# Fitting a nanobody to a cupin's strands and loops

The surface this nanobody covers is a patch of beta strands flanked by two loop regions, one carrying a pair of histidines, the other running toward the end of the chain. It belongs to a cupin type-2 domain-containing protein from Bacteroidales bacterium CF. Every structure here, and every gain, loss or tie, is computed rather than measured.

Target: MKRVILTIAVILLSLSLKAQYNKEIVKQPLMQSDTTYSGQHINFPSGNAVISISKVTIPAGCSTGWHKHDNHVFAYVQQGTLTLELENGYSKEFKKDSTFAEVVNTPHNGVNRGNEDVVLIVFQTLPGKNQTLPGKK

Starting nanobody: QVQLQESGGGLVQAGGSLRLSCAASGTITTFETMGWYRQAPGKERELVAGITWGGITYYADSVKSRFTISRDNAKNTVYLQMNSLKPEDTAVYYCAASLWAGFNFQYWGQGTQVTVSS

Numbering is sequential along each chain, with no antibody scheme. All changes are to the binder, and each variant is built from and compared with the best design so far.

## The strands around target Ser52 and Gln124

What do E32R in CDR1 and I56M in CDR2 do? The variant scores far below the starting design. Originally, binder Glu32 hydrogen-bonds to target Ser52 and binder Ile56 rests against target Val50. The variant has no reliable pose, so the charge reversal is only a suspect.

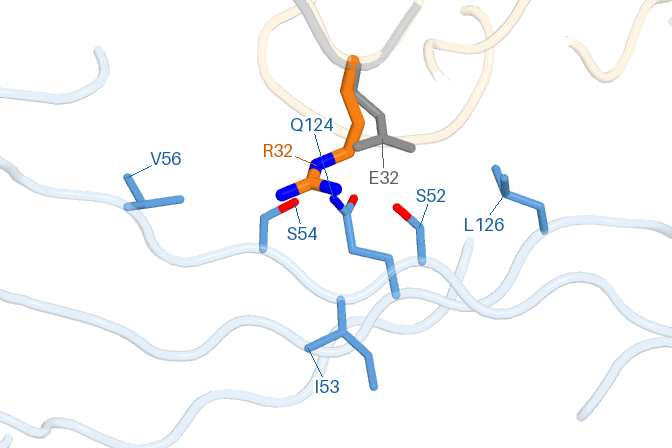
E32R near target Ser52 and Gln124, with the variant laid onto the earlier pose (old side chain gray, new orange, target blue). Each close-up shows one of several predicted models, with close polar atoms joined by dashes; only those that persist from model to model count as bonds in the text.

How about E32L with A101R and G102P in CDR3? Predicted binding is sharply reduced, and no convincing pose emerges. Leucine cannot make Glu32's hydrogen bond, arginine may crowd the spot where binder Ala101 meets target Gln124 and Leu126, and proline restricts a flexible backbone.

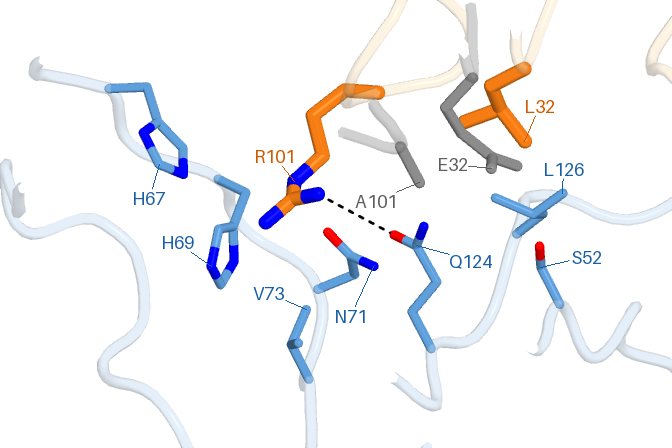
A101R and E32L near target Ser52, Gln124 and Leu126.

Can CDR2's W53Q work with A101S and F103W? The combination underperforms in silico. Binder Ser101 adds a hydrogen bond to target Gln124, and Trp103 keeps phenylalanine's contacts with target Leu133 and Pro134. Binder Gln53, however, loses tryptophan's bond to target Ser52, one possible cost.

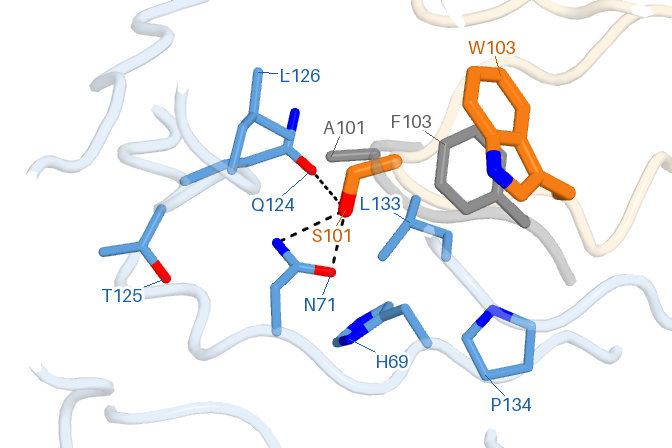
A101S and F103W beside target Gln124, Leu126, Leu133 and Pro134.

## CDR3 and the histidine loop

What follows from T29S in CDR1 and N104S in CDR3? Predicted binding is improved, and both changes are carried forward. Binder position 29 has no steady target contact either way. Where binder Asn104 leaned on target Lys68, the smaller serine bonds to that residue's backbone and sits against target His69. Binder Trp100 also trades its bond to target His67 for bonds to Thr64 and Gln124, suggesting that CDR3 settles differently.

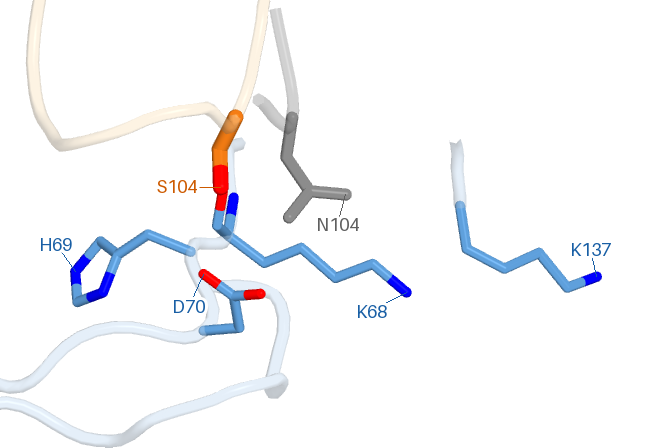
N104S beside target Lys68, His69 and Asp70.

And E32K, W100N and S104Y together? This is a much poorer predicted binder, with no dependable pose. It replaces three contacting side chains: Glu32, now bonded to target Ser52 and Gln124; Trp100, spread across target Val56, Thr64 and His67; and the new Ser104. Their separate costs are unknown.

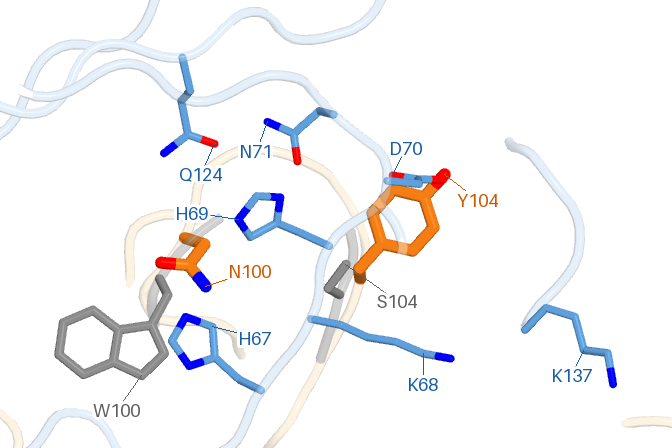
W100N and S104Y near target His67, Lys68 and His69, with the variant laid onto the earlier pose.

## CDR2's edge and the neighboring strands

Do T52L and T57N in CDR2, plus S98N in CDR3, make a difference? Predicted binding is essentially unchanged, so none is kept. Binder position 52 goes from grazing target Leu126 to grazing Val50, while 57 stays peripheral and 98 makes no steady contact. Binder Trp100 gains contact with target His69 and Val122, but Trp53 loses its bond to target Ser52, perhaps an even trade.

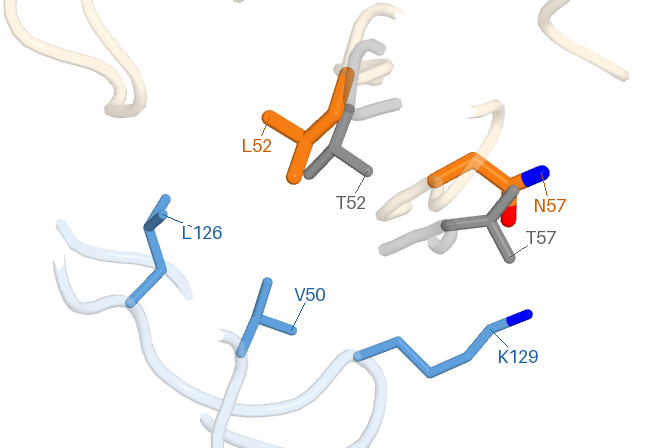
T52L and T57N near target Val50, Leu126 and Lys129.

What about just T57N and S98N? This pair scores below the best design so far. Neither asparagine touches the target steadily, and binder Trp100 loses its bonds to target Thr64 and Gln124 while regaining one to His67. Only T52L separates this variant from the previous one, so leucine appears to offset a cost.

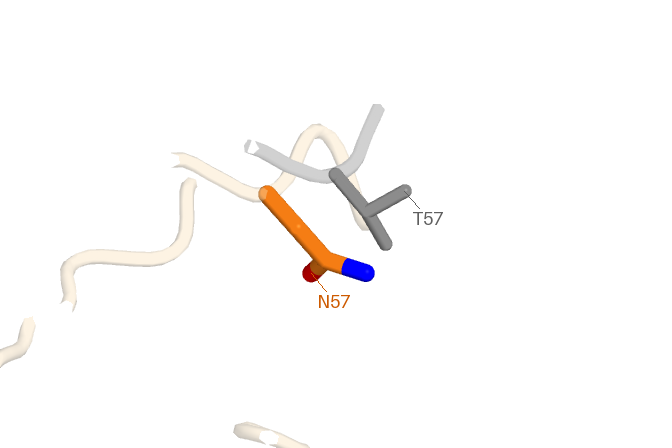
T57N, with no target residue close enough to be drawn.

How does T52L fare with E32R and G102Y? By the model, the variant is far less likely to bind, and its placement is uncertain. It gives up Glu32's bonds to target Ser52 and Gln124. It also puts a ring on binder Gly102, whose backbone bonds to target Gln124 and may need the room.

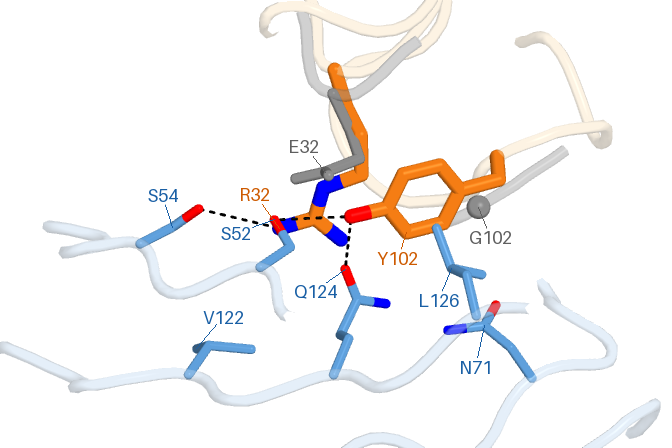
G102Y and E32R near target Ser52, Asn71 and Gln124.

What if T52L and T57N come alone? They score about level with the best design so far and are not kept. Binder Leu52 now presses against target Leu126, a natural hydrophobic pairing, while Asn57 only brushes target Lys129. The earlier trade around Trp100 and Trp53 recurs, so S98N seems to matter little alongside these two.

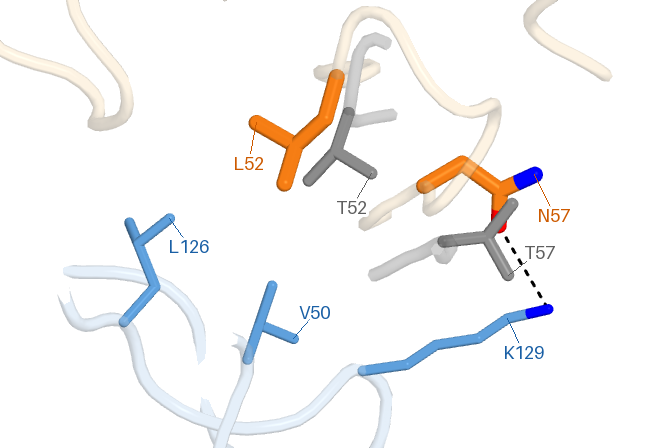
T52L and T57N beside target Val50, Leu126 and Lys129.

## The loop beyond target Pro127

What happens with Y58E in CDR2 and S104V? The variant underperforms badly in silico. Binder Tyr58 bonds to the backbone of target Pro127 and lies against Pro127, Lys129 and Leu133; glutamate keeps only the Leu133 contact. Binder Val104 has no hydroxyl and loses serine's bond to target Lys68. Either loss could matter.

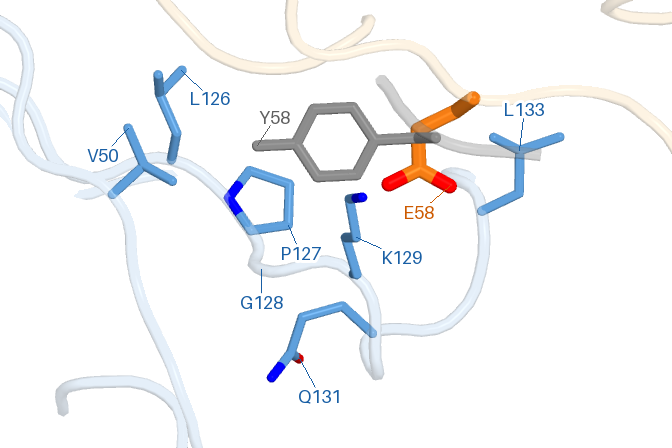
Y58E near target Pro127, Lys129 and Leu133.

Does Y58Q, with E32S and G102A, behave differently? Predicted binding is again greatly reduced. Binder Gln58 bonds to the backbone of target Gly128 instead of Pro127 and covers less of the loop. The short Ser32 loses both of glutamate's hydrogen bonds, and Ala102 touches target Leu126 but lacks glycine's bond to Gln124.

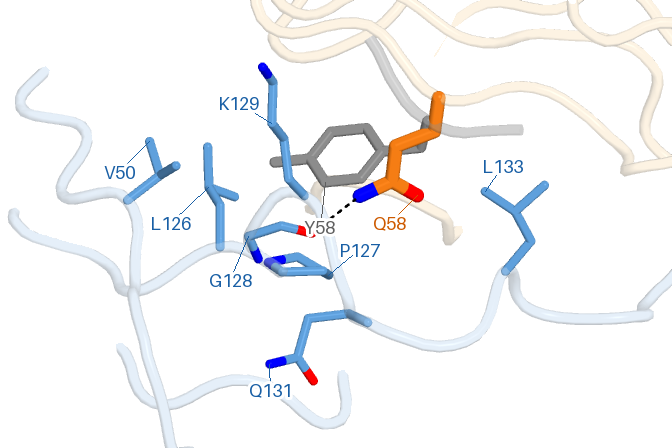
Y58Q near target Pro127, Gly128 and Leu133.

What does CDR1's F31I do together with T52L and T57N? This variant outperforms the best design so far in silico, and all three changes are carried forward. Since the CDR2 pair alone was neutral, F31I appears to make the difference, although position 31 has no steady target contact before or after. Binder Leu52 and Asn57 merely skim the target. The effect may be indirect: binder Ala101 gains backbone bonds to target Asn71 and Gln124, and Trp100 reaches target His69 while losing its bond to Thr64.

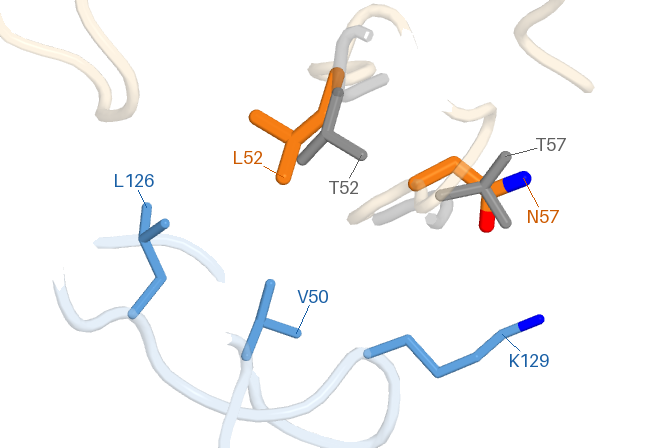
T57N and T52L near target Val50, Leu126 and Lys129.

## Where the two target loops meet the binder

How do G102S and F103E fare in CDR3? They make a far poorer predicted binder. Binder Phe103 lay against target Leu133 and Pro134, with its backbone bonded to Asp70. Glutamate loses these contacts and brings a negative charge near that aspartate, while Ser102, like glycine, touches only lightly. The pose shifts, and binder Trp100 leaves both target histidines.

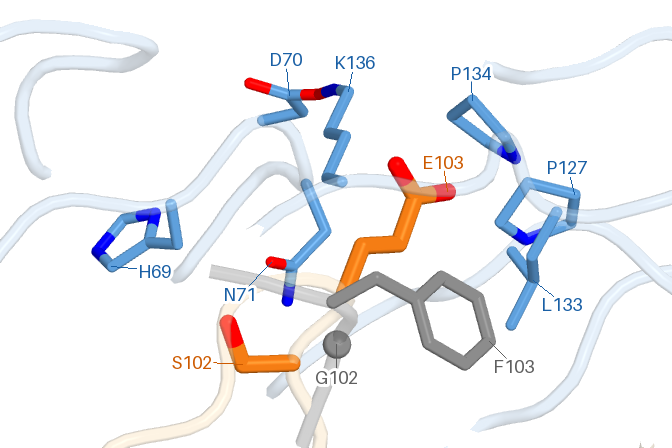
F103E and G102S near target Asp70, Leu133 and Pro134.

What if F103E is paired with Y59F in CDR2? The score again falls far below the best design so far. Binder Phe59 loses tyrosine's faint contacts with target Thr132 and Leu133, and in a shifted pose Glu103 bonds to target His67. The two glutamate variants settle differently but both abandon target Leu133 and Pro134 at this position, suggesting that lost hydrophobic contact matters beyond any repulsion.

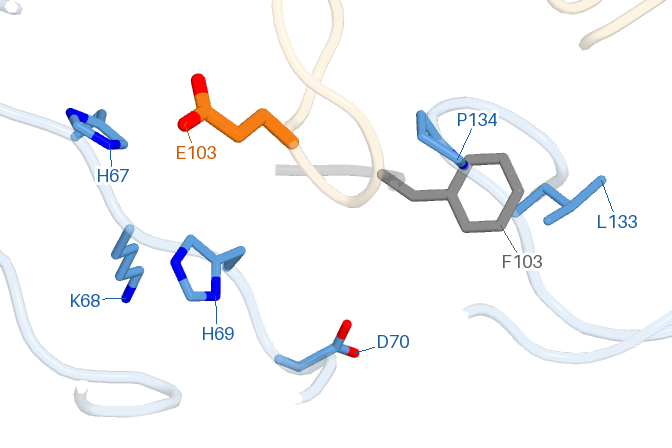
F103E among target His67, Asp70, Leu133 and Pro134.

Can leucines stand in for rings, with N57S, Y58L and F103L? Predicted binding drops steeply. Binder Leu58 touches target Leu133 but cannot make tyrosine's bond to Pro127. Leu103 keeps target Pro134 and gains Pro127, losing Leu133 and the Asp70 bond. Ser57 stays peripheral. Hydrophobic character alone seems insufficient in at least one ring position.

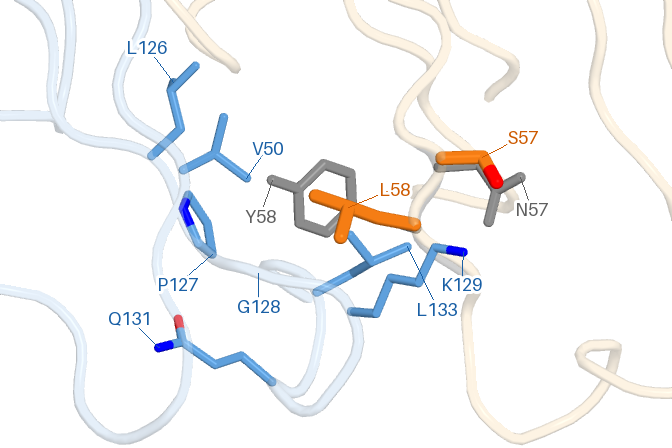
Y58L and N57S near target Pro127, Lys129 and Leu133.

What about Y58F, with N57P and S104M? The model rates this variant much less likely to bind. Binder Phe58 still covers target Lys129 and Leu133, but without a hydroxyl it lacks the Pro127 bond. Pro57 hardly meets the target. Met104 extends to target Asp70, while binder Ala101 and Phe103 lose their bonds to target Asn71 and Asp70, so the hydroxyl may not be the whole story.

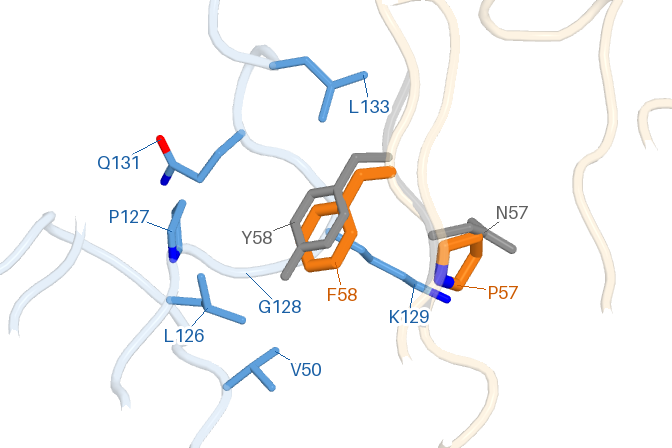
Y58F and N57P near target Pro127, Gly128, Lys129 and Leu133.

## CDR3's tip against the strands

How does the tip take A101L, G102S and F103Y? The variant scores far below the best design so far. All three side chains grow, and the pose shifts, possibly from crowding. Binder Leu101 loses alanine's bond to target Asn71, Ser102 finds the backbone of target Lys68, and Tyr103 moves off target Leu133 toward Leu126 and Pro127.

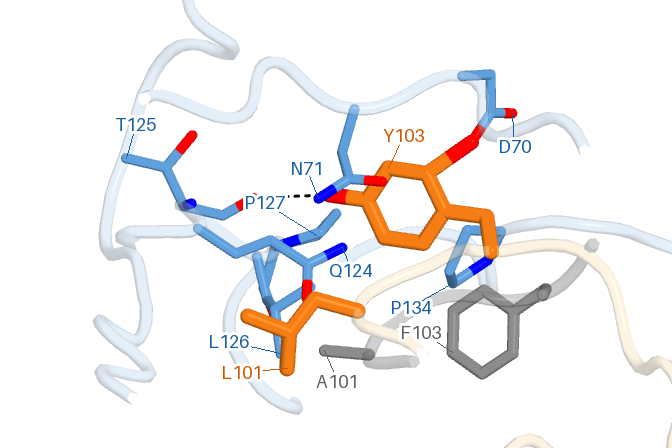
A101L and F103Y near target Asn71, Gln124, Leu126 and Pro134.

What comes of Y59L, W100L and S104H? Predicted binding is heavily reduced. Binder Trp100 spanned target Val56, Thr64, His67, His69 and Val122; the smaller leucine keeps only Thr64, plus a backbone bond to Gln124. Leu59 remains marginal, and His104 adds a bond to target Asp70. Losing the broad indole ring is a plausible cause, though it is not isolated.

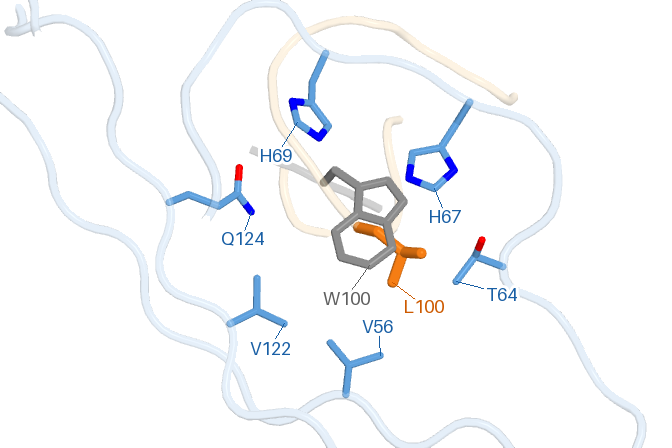
W100L among target Val56, Thr64, His67, His69 and Val122.

## What this target wants

The best design overall carries T29S, F31I, T52L, T57N and N104S. It is a far better predicted binder than the start, with a moderately confident modelled interface.

Final nanobody: QVQLQESGGGLVQAGGSLRLSCAASGTISTIETMGWYRQAPGKERELVAGILWGGINYYADSVKSRFTISRDNAKNTVYLQMNSLKPEDTAVYYCAASLWAGFSFQYWGQGTQVTVSS

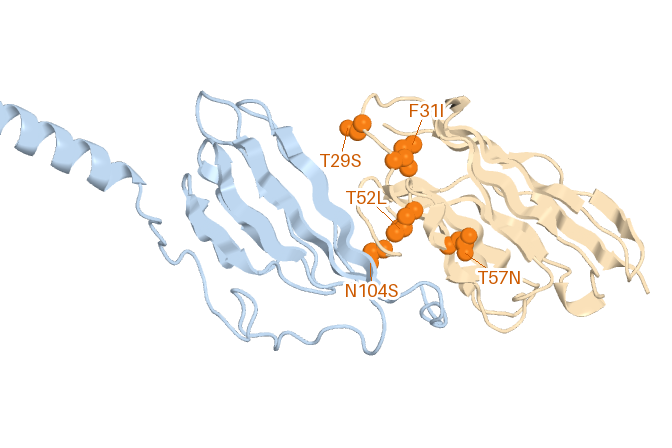
The whole final complex, target pale blue and binder pale orange, with side chains that differ from the start as orange spheres.

The predictions favor keeping four binder side chains: tryptophan at 100 across the target's histidines and strand valines, phenylalanine at 103 on target Leu133 and Pro134, tyrosine at 58 bonded to the backbone of target Pro127, and glutamate at 32 bonded to target Ser52. Every variant replacing one scores lower, although each also carries other changes.

Around these, the predictions favor small residues: Ala101 and Gly102 near target Asn71 and Gln124, and Ser104 against target Lys68 and His69. Binder Ile56 and framework residues Tyr37, Arg45, Leu47 and Asp61 complete the interface, and isoleucine at 31 appears to help indirectly. By the model, the things to avoid are a positive charge at 32, a negative charge at 103, losing the rings at 58, 100 or 103, and adding bulk at 101, 102 or 104.